Mutational analysis of a minibinder against 5-hydroxyisourate hydrolase

A surface that mixes exposed hydrocarbon with polar groups poses a double problem: a binder must cover the former while replacing the hydrogen bonds that the latter made with water. The site examined here, on 5-hydroxyisourate hydrolase from Neognathae, set leucines and tyrosine among histidines, hydroxyl groups and charged residues. All structures and binding outcomes came from prediction, and none was measured.

Target sequence: MAEVGKGTLTTHVLNTATGLPAAGLAVRLAQLQEPGPQWTELAQRHTDADGRCQSLLAPEQAKAGTYKLHFETAEYWQGLGHTSFYPFVEVIFIITDPTQKLHVPLLISPYSYTTYRGS

Starting binder, 94 residues: SFYFQFSRGVFMKVEMLRKEPGRYEFRAVRIDKNGNVLSKIVRVEVRQKGGTLHFSFFLDGHVKRVPVPASNLTDRELAALVAMIADEFLDELQ

Folding the sequences together gives this model.
Amino acid sequence: MAEVGKGTLTTHVLNTATGLPAAGLAVRLAQLQEPGPQWTELAQRHTDADGRCQSLLAPEQAKAGTYKLHFETAEYWQGLGHTSFYPFVEVIFIITDPTQKLHVPLLISPYSYTTYRGS
Amino acid sequence: SFYFQFSRGVFMKVEMLRKEPGRYEFRAVRIDKNGNVLSKIVRVEVRQKGGTLHFSFFLDGHVKRVPVPASNLTDRELAALVAMIADEFLDELQ
């Protein structure tokens, strides 16, 4: 409750081609409207020098629902001189208990990505 | 060996010890900012279920399961996943 700098949702992005954090990667968070097909944007961030976003969802914003993280991975790779197979990466997930912290890591290369529910 | 940096001063070395069809064993070694070294064995089992590969990572009696749609991971990609998962477990144990 009094934890400054961390919300209920975090990510960590690793560049598997270099073995280094994916720093400066633009990340956006949205929640699916209910009812409806529309998304409400909740946050825009860039990963820090460690490839992390520490506060994507503030506690007062957190509710059960369907969310997506949008990673501007092609822009990131283009800035490093590489062509990405993916124009961006989106990870859609469900929050059932908004009082619990969630960690959603992403591993990227120009041709592949992997995500999972982290700890 | 595969090498990853997770933050300034925190490194993970991942060594593949064994590779068999659907089964892997890695040694993950974390060196933190203070030079502390923590090492763990991570076993990986892979099961195909339809068009998805399901990876199970076993570490100290815990398991993390990761579905990977339609594509197999390269050794480097798998080692990176091992590194991320091991780092998370090591943080939880402290």
């Amino acid at each position: 409750m009094a934890e400054v700098g961390k919300g209920t949702l975090t990510t960590h992005v690793l560049n598997t081609a270099t073995g280094l954090p994916a720093a400066g990667l633009a990340v956006r968070l949205a929640q699916l409207q209910e009812p409806g097909p529309q998304w409400t944007e909740l946050a825009q961030r860039h990963t820090d020098a460690d490839g992390r976003c520490q506060s994507l969802l503030a506690p007062e914003q957190a509710k059960a629902g369907t969310y997506k993280l949008h990673f501007e991975t092609a822009e990131y790779w283009q800035g490093l001189g590489h062509t990405s197979f993916y124009p961006f990466v989106e990870v859609i997930f469900i929050i059932t208990d908004p009082t619990q912290k969630l960690h959603v890591p992403l591993l990227i290369s120009p041709y592949s990505y992997t995500t999972y529910r982290g700890s | 060996s595969f090498y990853f940096q997770f933050s300034r001063g925190v490194f993970m070395k991942v060594e593949m010890l064994r590779k068999e069809p659907g089964r892997y064993e890695f040694r993950a070694v974390r060196i933190d900012k203070n030079g502390n070294v923590l090492s763990k064995i991570v076993r990986v089992e892979v099961r195909q279920k339809g068009g998805t590969l399901h990876f199970s990572f076993f570490l100290d009696g815990h398991v993390k399961r990761v579905p990977v749609p339609a594509s197999n991971l390269t050794d480097r990609e798998l080692a990176a996943l091992v590194a991320m998962i091991a780092d998370e477990f090591l943080d939880e144990l402290q």

Below, target residues are labelled as such, and all others belong to the binder. In the starting model, strand 1 (F4 to S7) lay against target H12, L14, G19, L20 and D50. On the helix, L81, M84 and I85 covered a patch including target L14, L107 and Y116, while R76 hydrogen-bonded to target T16. E88 and E92 of the helix, with K64 and V66 of strand 6, met the target's C-terminal tail. Each candidate was made from, and compared with, the best design so far, called the working design.

(1) The R8→K, E45→L candidate was examined for binding, and the prediction was near parity with the working design, which was retained. Either basic residue at loop position 8 only grazed target D50, and position 45, on strand 4, made no lasting target contact. Contacts elsewhere were both gained and lost.

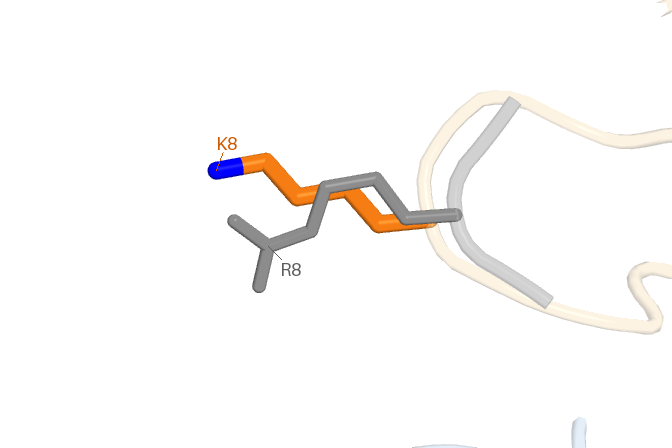
R8→K, with no target residue near enough to draw; close-ups show old side chains in gray, new ones in orange and target residues in blue. Throughout, dashed lines are the polar contacts of just the one model drawn; a bond that most other predictions lack is treated as absent in the text.

(2) Under F6→M, R8→K and A80→G, the modelled interface became stronger, and this candidate became the working design. Position 6 exchanged aromatic packing against target H12 and L14 for a backbone hydrogen bond to that histidine. The K8 backbone bonded to target D50, S7 bonded to target R52, and Q5 reached target P21. Helix position 80 remained marginal. Smaller side chains may have let strand 1 settle closer, but no mutation was isolated.

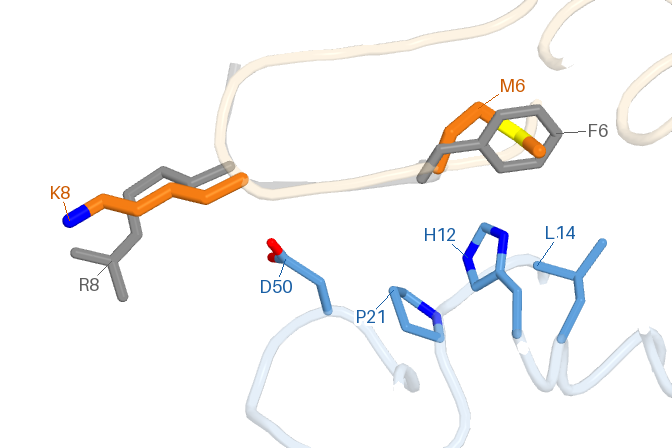
F6→M and R8→K with target H12, L14, P21 and D50.

(3) When F4→L, L73→F and E88→R were applied, predicted binding fell sharply. R88 still rested against target H103 but lost the glutamate's hydrogen bonds to target Y116 and S119, plausibly because arginine donates hydrogen bonds where carboxylate accepts them. L4 only skimmed target L14 and G19, which phenylalanine had covered, and loop position 73 lost a faint contact. The candidate was discarded.

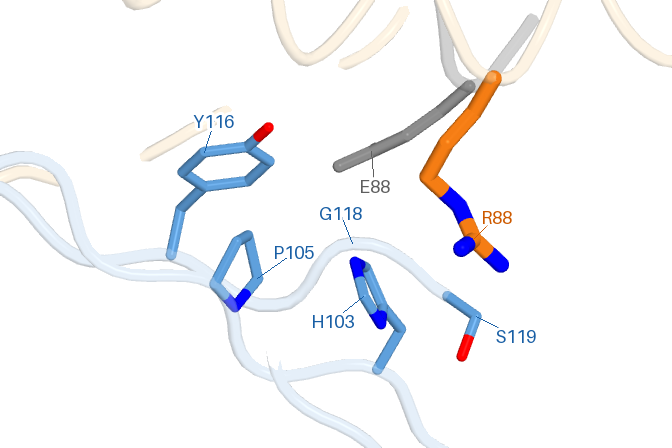
E88→R with target H103, Y116 and S119.

(4) Under F4→L, V66→M and E88→A, computed binding was far worse, and the mutations were dropped. The binder could not be placed reliably, so its new contacts were unknown. F4 had covered target L14, and both V66 and E88 had met target Y116, suggesting that separate parts of the interface were weakened together.

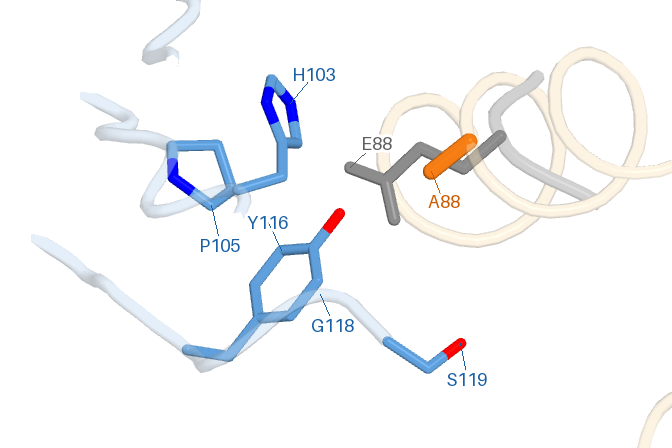
E88→A with target H103, Y116 and S119.

(5) M84→K and I85→S, within the binder's helix, strongly disfavored predicted binding and were rejected. No dependable binding geometry emerged. M84 had lain against target H12, L14 and L107, and I85 against target Y116. Burying a charge and a small hydroxyl group on this largely apolar patch probably carried a desolvation cost with little packing in return.

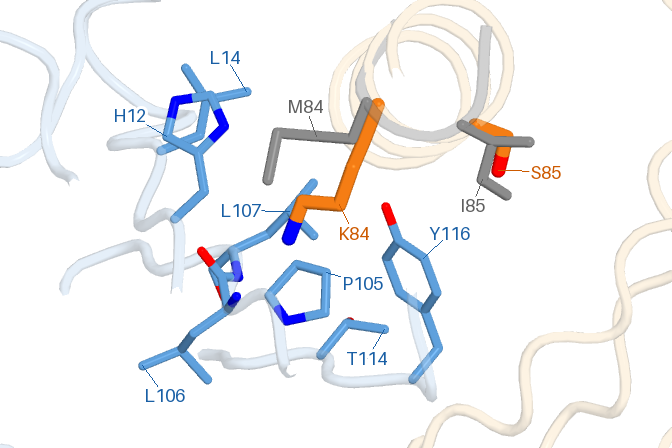
M84→K and I85→S, laid onto the earlier design's pose, with target H12, L14, L107 and Y116.

(6) The main finding for K8→R with L17→V was that the predicted interaction stayed about the same, so the working design stood. Position 8 bonded to target D50 through its backbone, which may explain why lysine and arginine served equally. Position 17, on strand 2, stayed out of the interface.

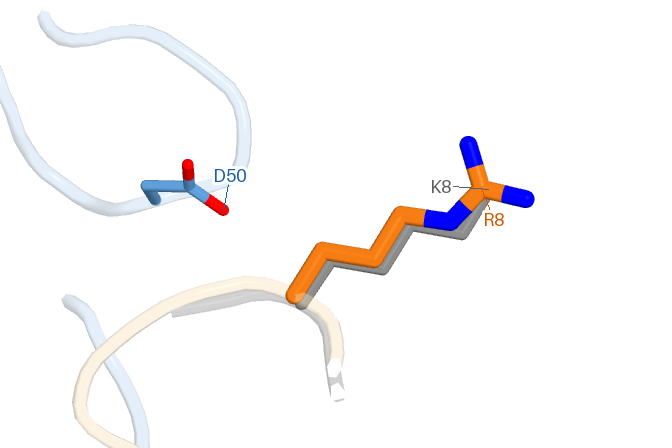
K8→R with target D50.

(7) Binding was examined for E77→D with E92→L, and the computed result was approximate parity. On the helix, D77 gained a hydrogen bond to target T16, whereas L92 lost the one to target S119. The effects may have cancelled, or both may have been small. Neither mutation was kept.

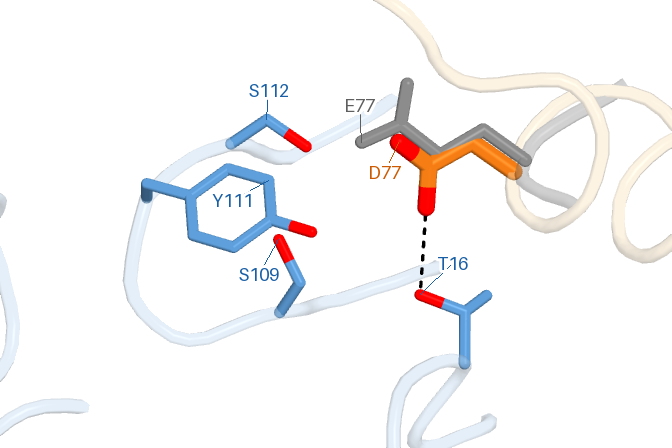
E77→D with target T16, S109, Y111 and S112.

(8) Under R76→A, E77→L and L81→Q, the predicted interface became weaker, and the candidate was set aside. A76 could not keep the hydrogen bond to the backbone of target T16, and L77 made only glancing contacts. Q81 still met target L107 and Y116 but no longer target T114. The missing bond, or a polar amide on an apolar surface, could account for the loss.

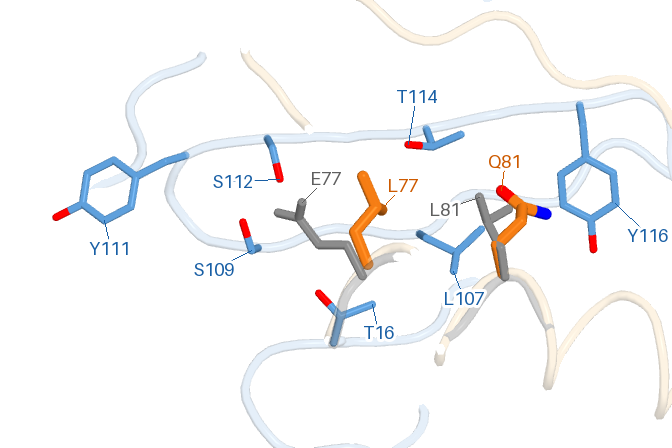
L81→Q and E77→L with target T16, L107, T114 and Y116.

(9) When R76→W and E88→D were applied, modelled binding dropped steeply, and neither was retained. W76 preserved the bond to the backbone of target T16 and added packing there. D88 lost the bonds to target Y116 and S119 and scarcely reached the surface. Aspartate keeps the charge but is one methylene shorter, so reach appeared to matter.

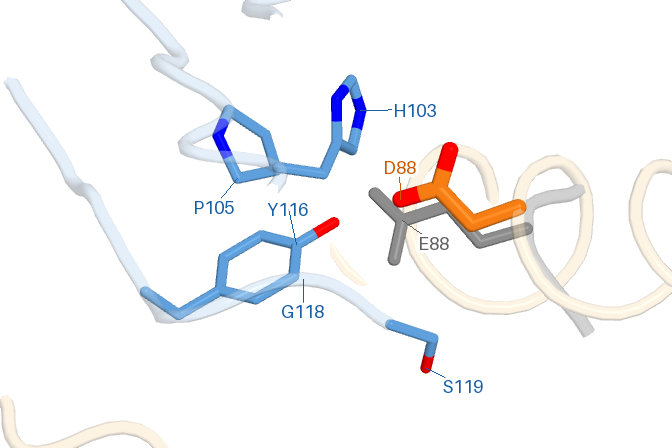
E88→D with target H103, P105, Y116 and S119.

(10) With S7→Y and M84→N, predicted binding was much worse, leaving the working design in place. The model settled on no reliable complex. Asparagine is shorter and more polar than methionine and probably covered target L14 and L107 poorly. Tyrosine may also have been too bulky where S7 had met target D50 and R52.

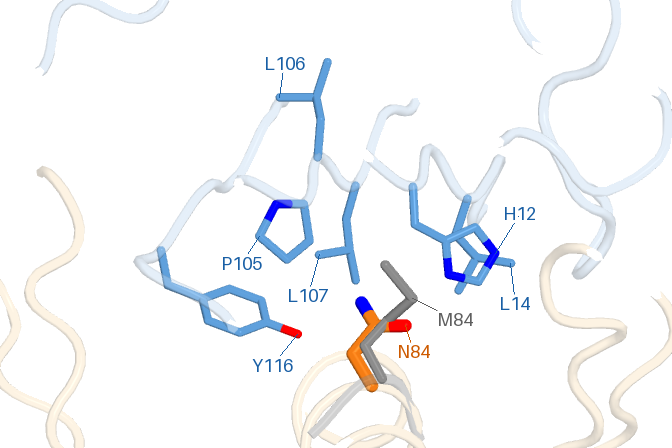
M84→N, laid onto the earlier design's pose, with target H12, L14 and L107.

(11) P21→K and V37→P, both in binder loops, favored predicted binding and entered the working design. Neither position had a steady target contact before or after. Elsewhere, V68 gained packing against target Y116, while hydrogen bonds to target H12, R52 and R117 disappeared. These contacts did not explain the gain, although an indirect effect on the binder's fold was possible.

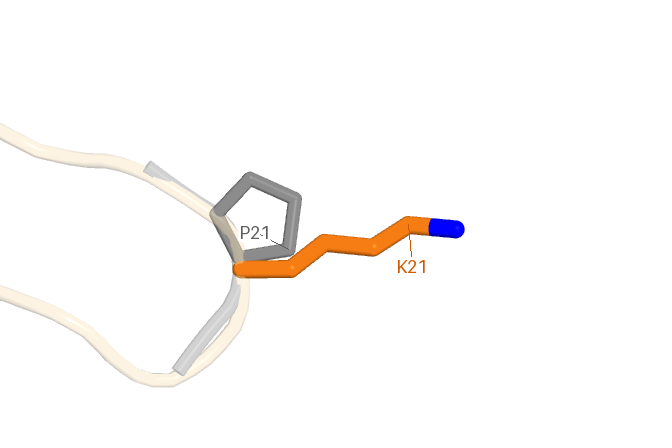
P21→K, with no target residue near enough to draw.

(12) The finding for Q5→M, P69→Y and I85→M was that they left the computed interaction essentially unchanged, and they were not adopted. M5 kept the backbone pairing with target G19 and the packing against target L20 and P21, none of which evidently needed glutamine's side-chain amide. M85 met target Y116 as isoleucine had, and Y69, on strand 6, made no persistent contact.

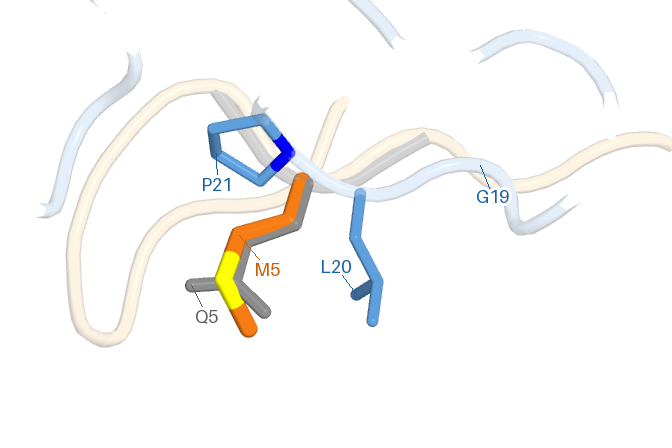
Q5→M with target G19, L20 and P21.

(13) Binding was examined for A70→Q with I85→V, and the prediction was a loss relative to the working design, which was kept. In its loop, A70 had only brushed target T114, whereas Q70 hydrogen-bonded to target S112, T114 and the backbone of target Y113. V85 still touched target Y116, but V68 no longer did. Thinner packing around that tyrosine may have outweighed the added bonds.

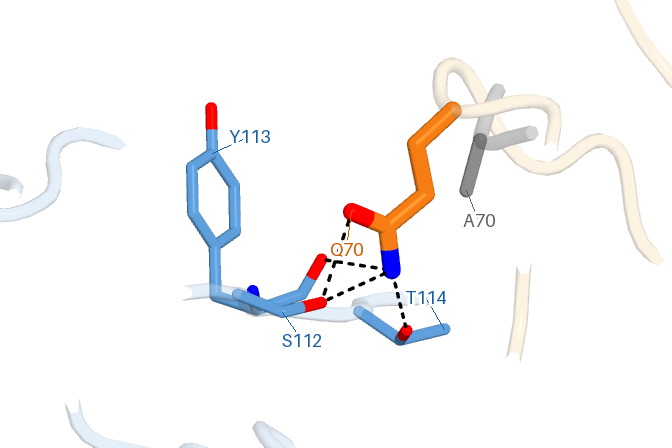
A70→Q, with the old binder laid onto the new pose, beside target S112, Y113 and T114.

(14) Under G80→L, E88→D and E92→K, the modelled interface became far weaker, and the candidate was rejected. D88 retained a bond to target Y116, but positions 64, 88 and 92 all lost their bonds to target S119. L80 gained packing against target T16 and L107, while F4 lost its packing against target L14. A looser hold on the tail, crowding at position 80, or both could have been responsible.

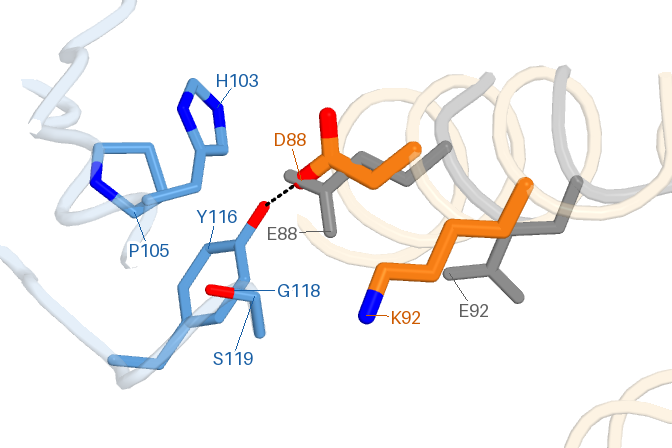
E88→D and E92→K with target H103, Y116 and S119.

(15) When M6→N, S7→H and M84→W were applied, predicted binding declined greatly, and none was carried forward. No trustworthy placement was obtained. Both methionines had covered target L14, and S7 had lain against target D50. Tryptophan is hydrophobic but may have been too large and rigid here, although the strand mutations could also have caused the loss.

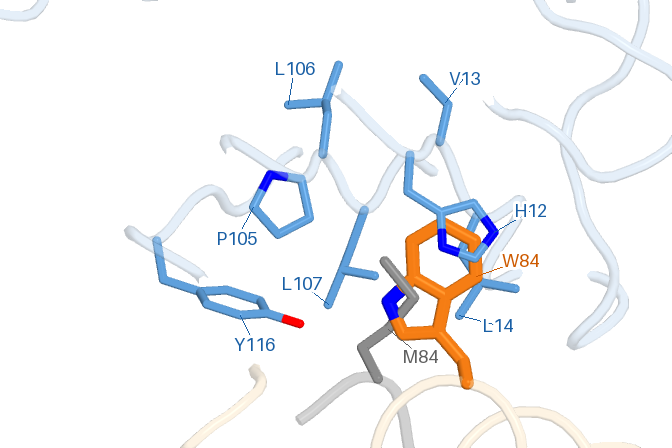
M84→W with target H12, L14, L107 and Y116.

(16) Under E88→I and E92→D, computed binding was far worse, and the working design stood. I88 lay against target H103 and Y116 but lost the glutamate's hydrogen bonds, and the shorter D92 lost its bond to target S119. Apolar contact apparently could not replace the polar hold on the tail.

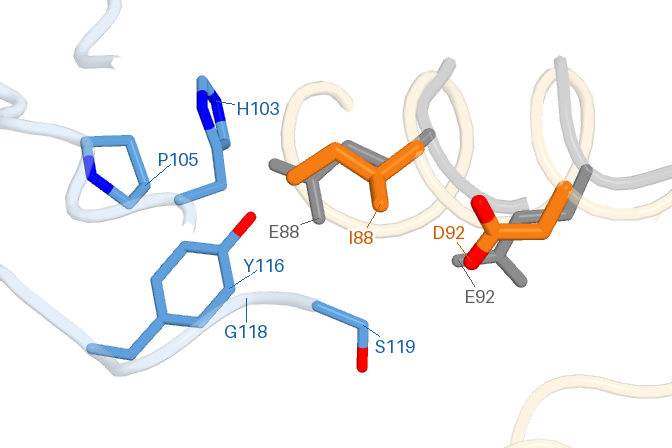
E88→I and E92→D with target H103, Y116 and S119.

The best design overall was candidate 11, which carried F6→M, R8→K, P21→K, V37→P and A80→G. It was predicted to bind far better than the starting binder, and its interface was modelled with confidence.

Final sequence: SFYFQMSKGVFMKVEMLRKEKGRYEFRAVRIDKNGNPLSKIVRVEVRQKGGTLHFSFFLDGHVKRVPVPASNLTDRELAGLVAMIADEFLDELQ

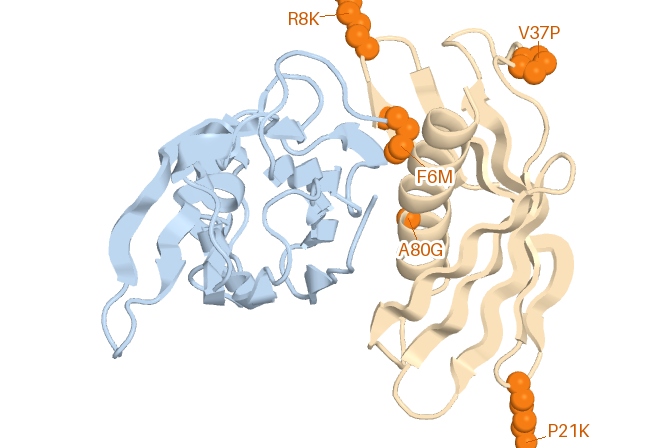
The final complex, with the target in pale blue, the binder in pale orange and side chains that differ from the start as orange spheres.

Taken together, the predictions favored an apolar helix face, formed by L81, M84 and I85, over target L14, L107 and Y116. Methionine was tolerated at position 85, but candidates with polar residues on this face, valine at 85 or tryptophan at 84 fared worse. The predictions also favored glutamate at position 88, with the reach and acceptor groups to bond to both target Y116 and S119. Every candidate that replaced M84 or E88 fared far worse, although each carried other mutations, so these assignments remained inferences.

Along strand 1, the favored arrangement kept F4 against target L14, a small S7, and backbone bonds from positions 5 and 8 to target G19 and D50, where similarly sized side chains were interchangeable. Polar residues completed the rim: R76 bonded to target T16, E77 to target S112, and K64 and E92 to target S119, while D87 formed a salt bridge with target R52. The predictions argued against shortening, neutralizing or reversing the charge of E88, and against trading well-fitted hydrophobic packing for extra peripheral hydrogen bonds.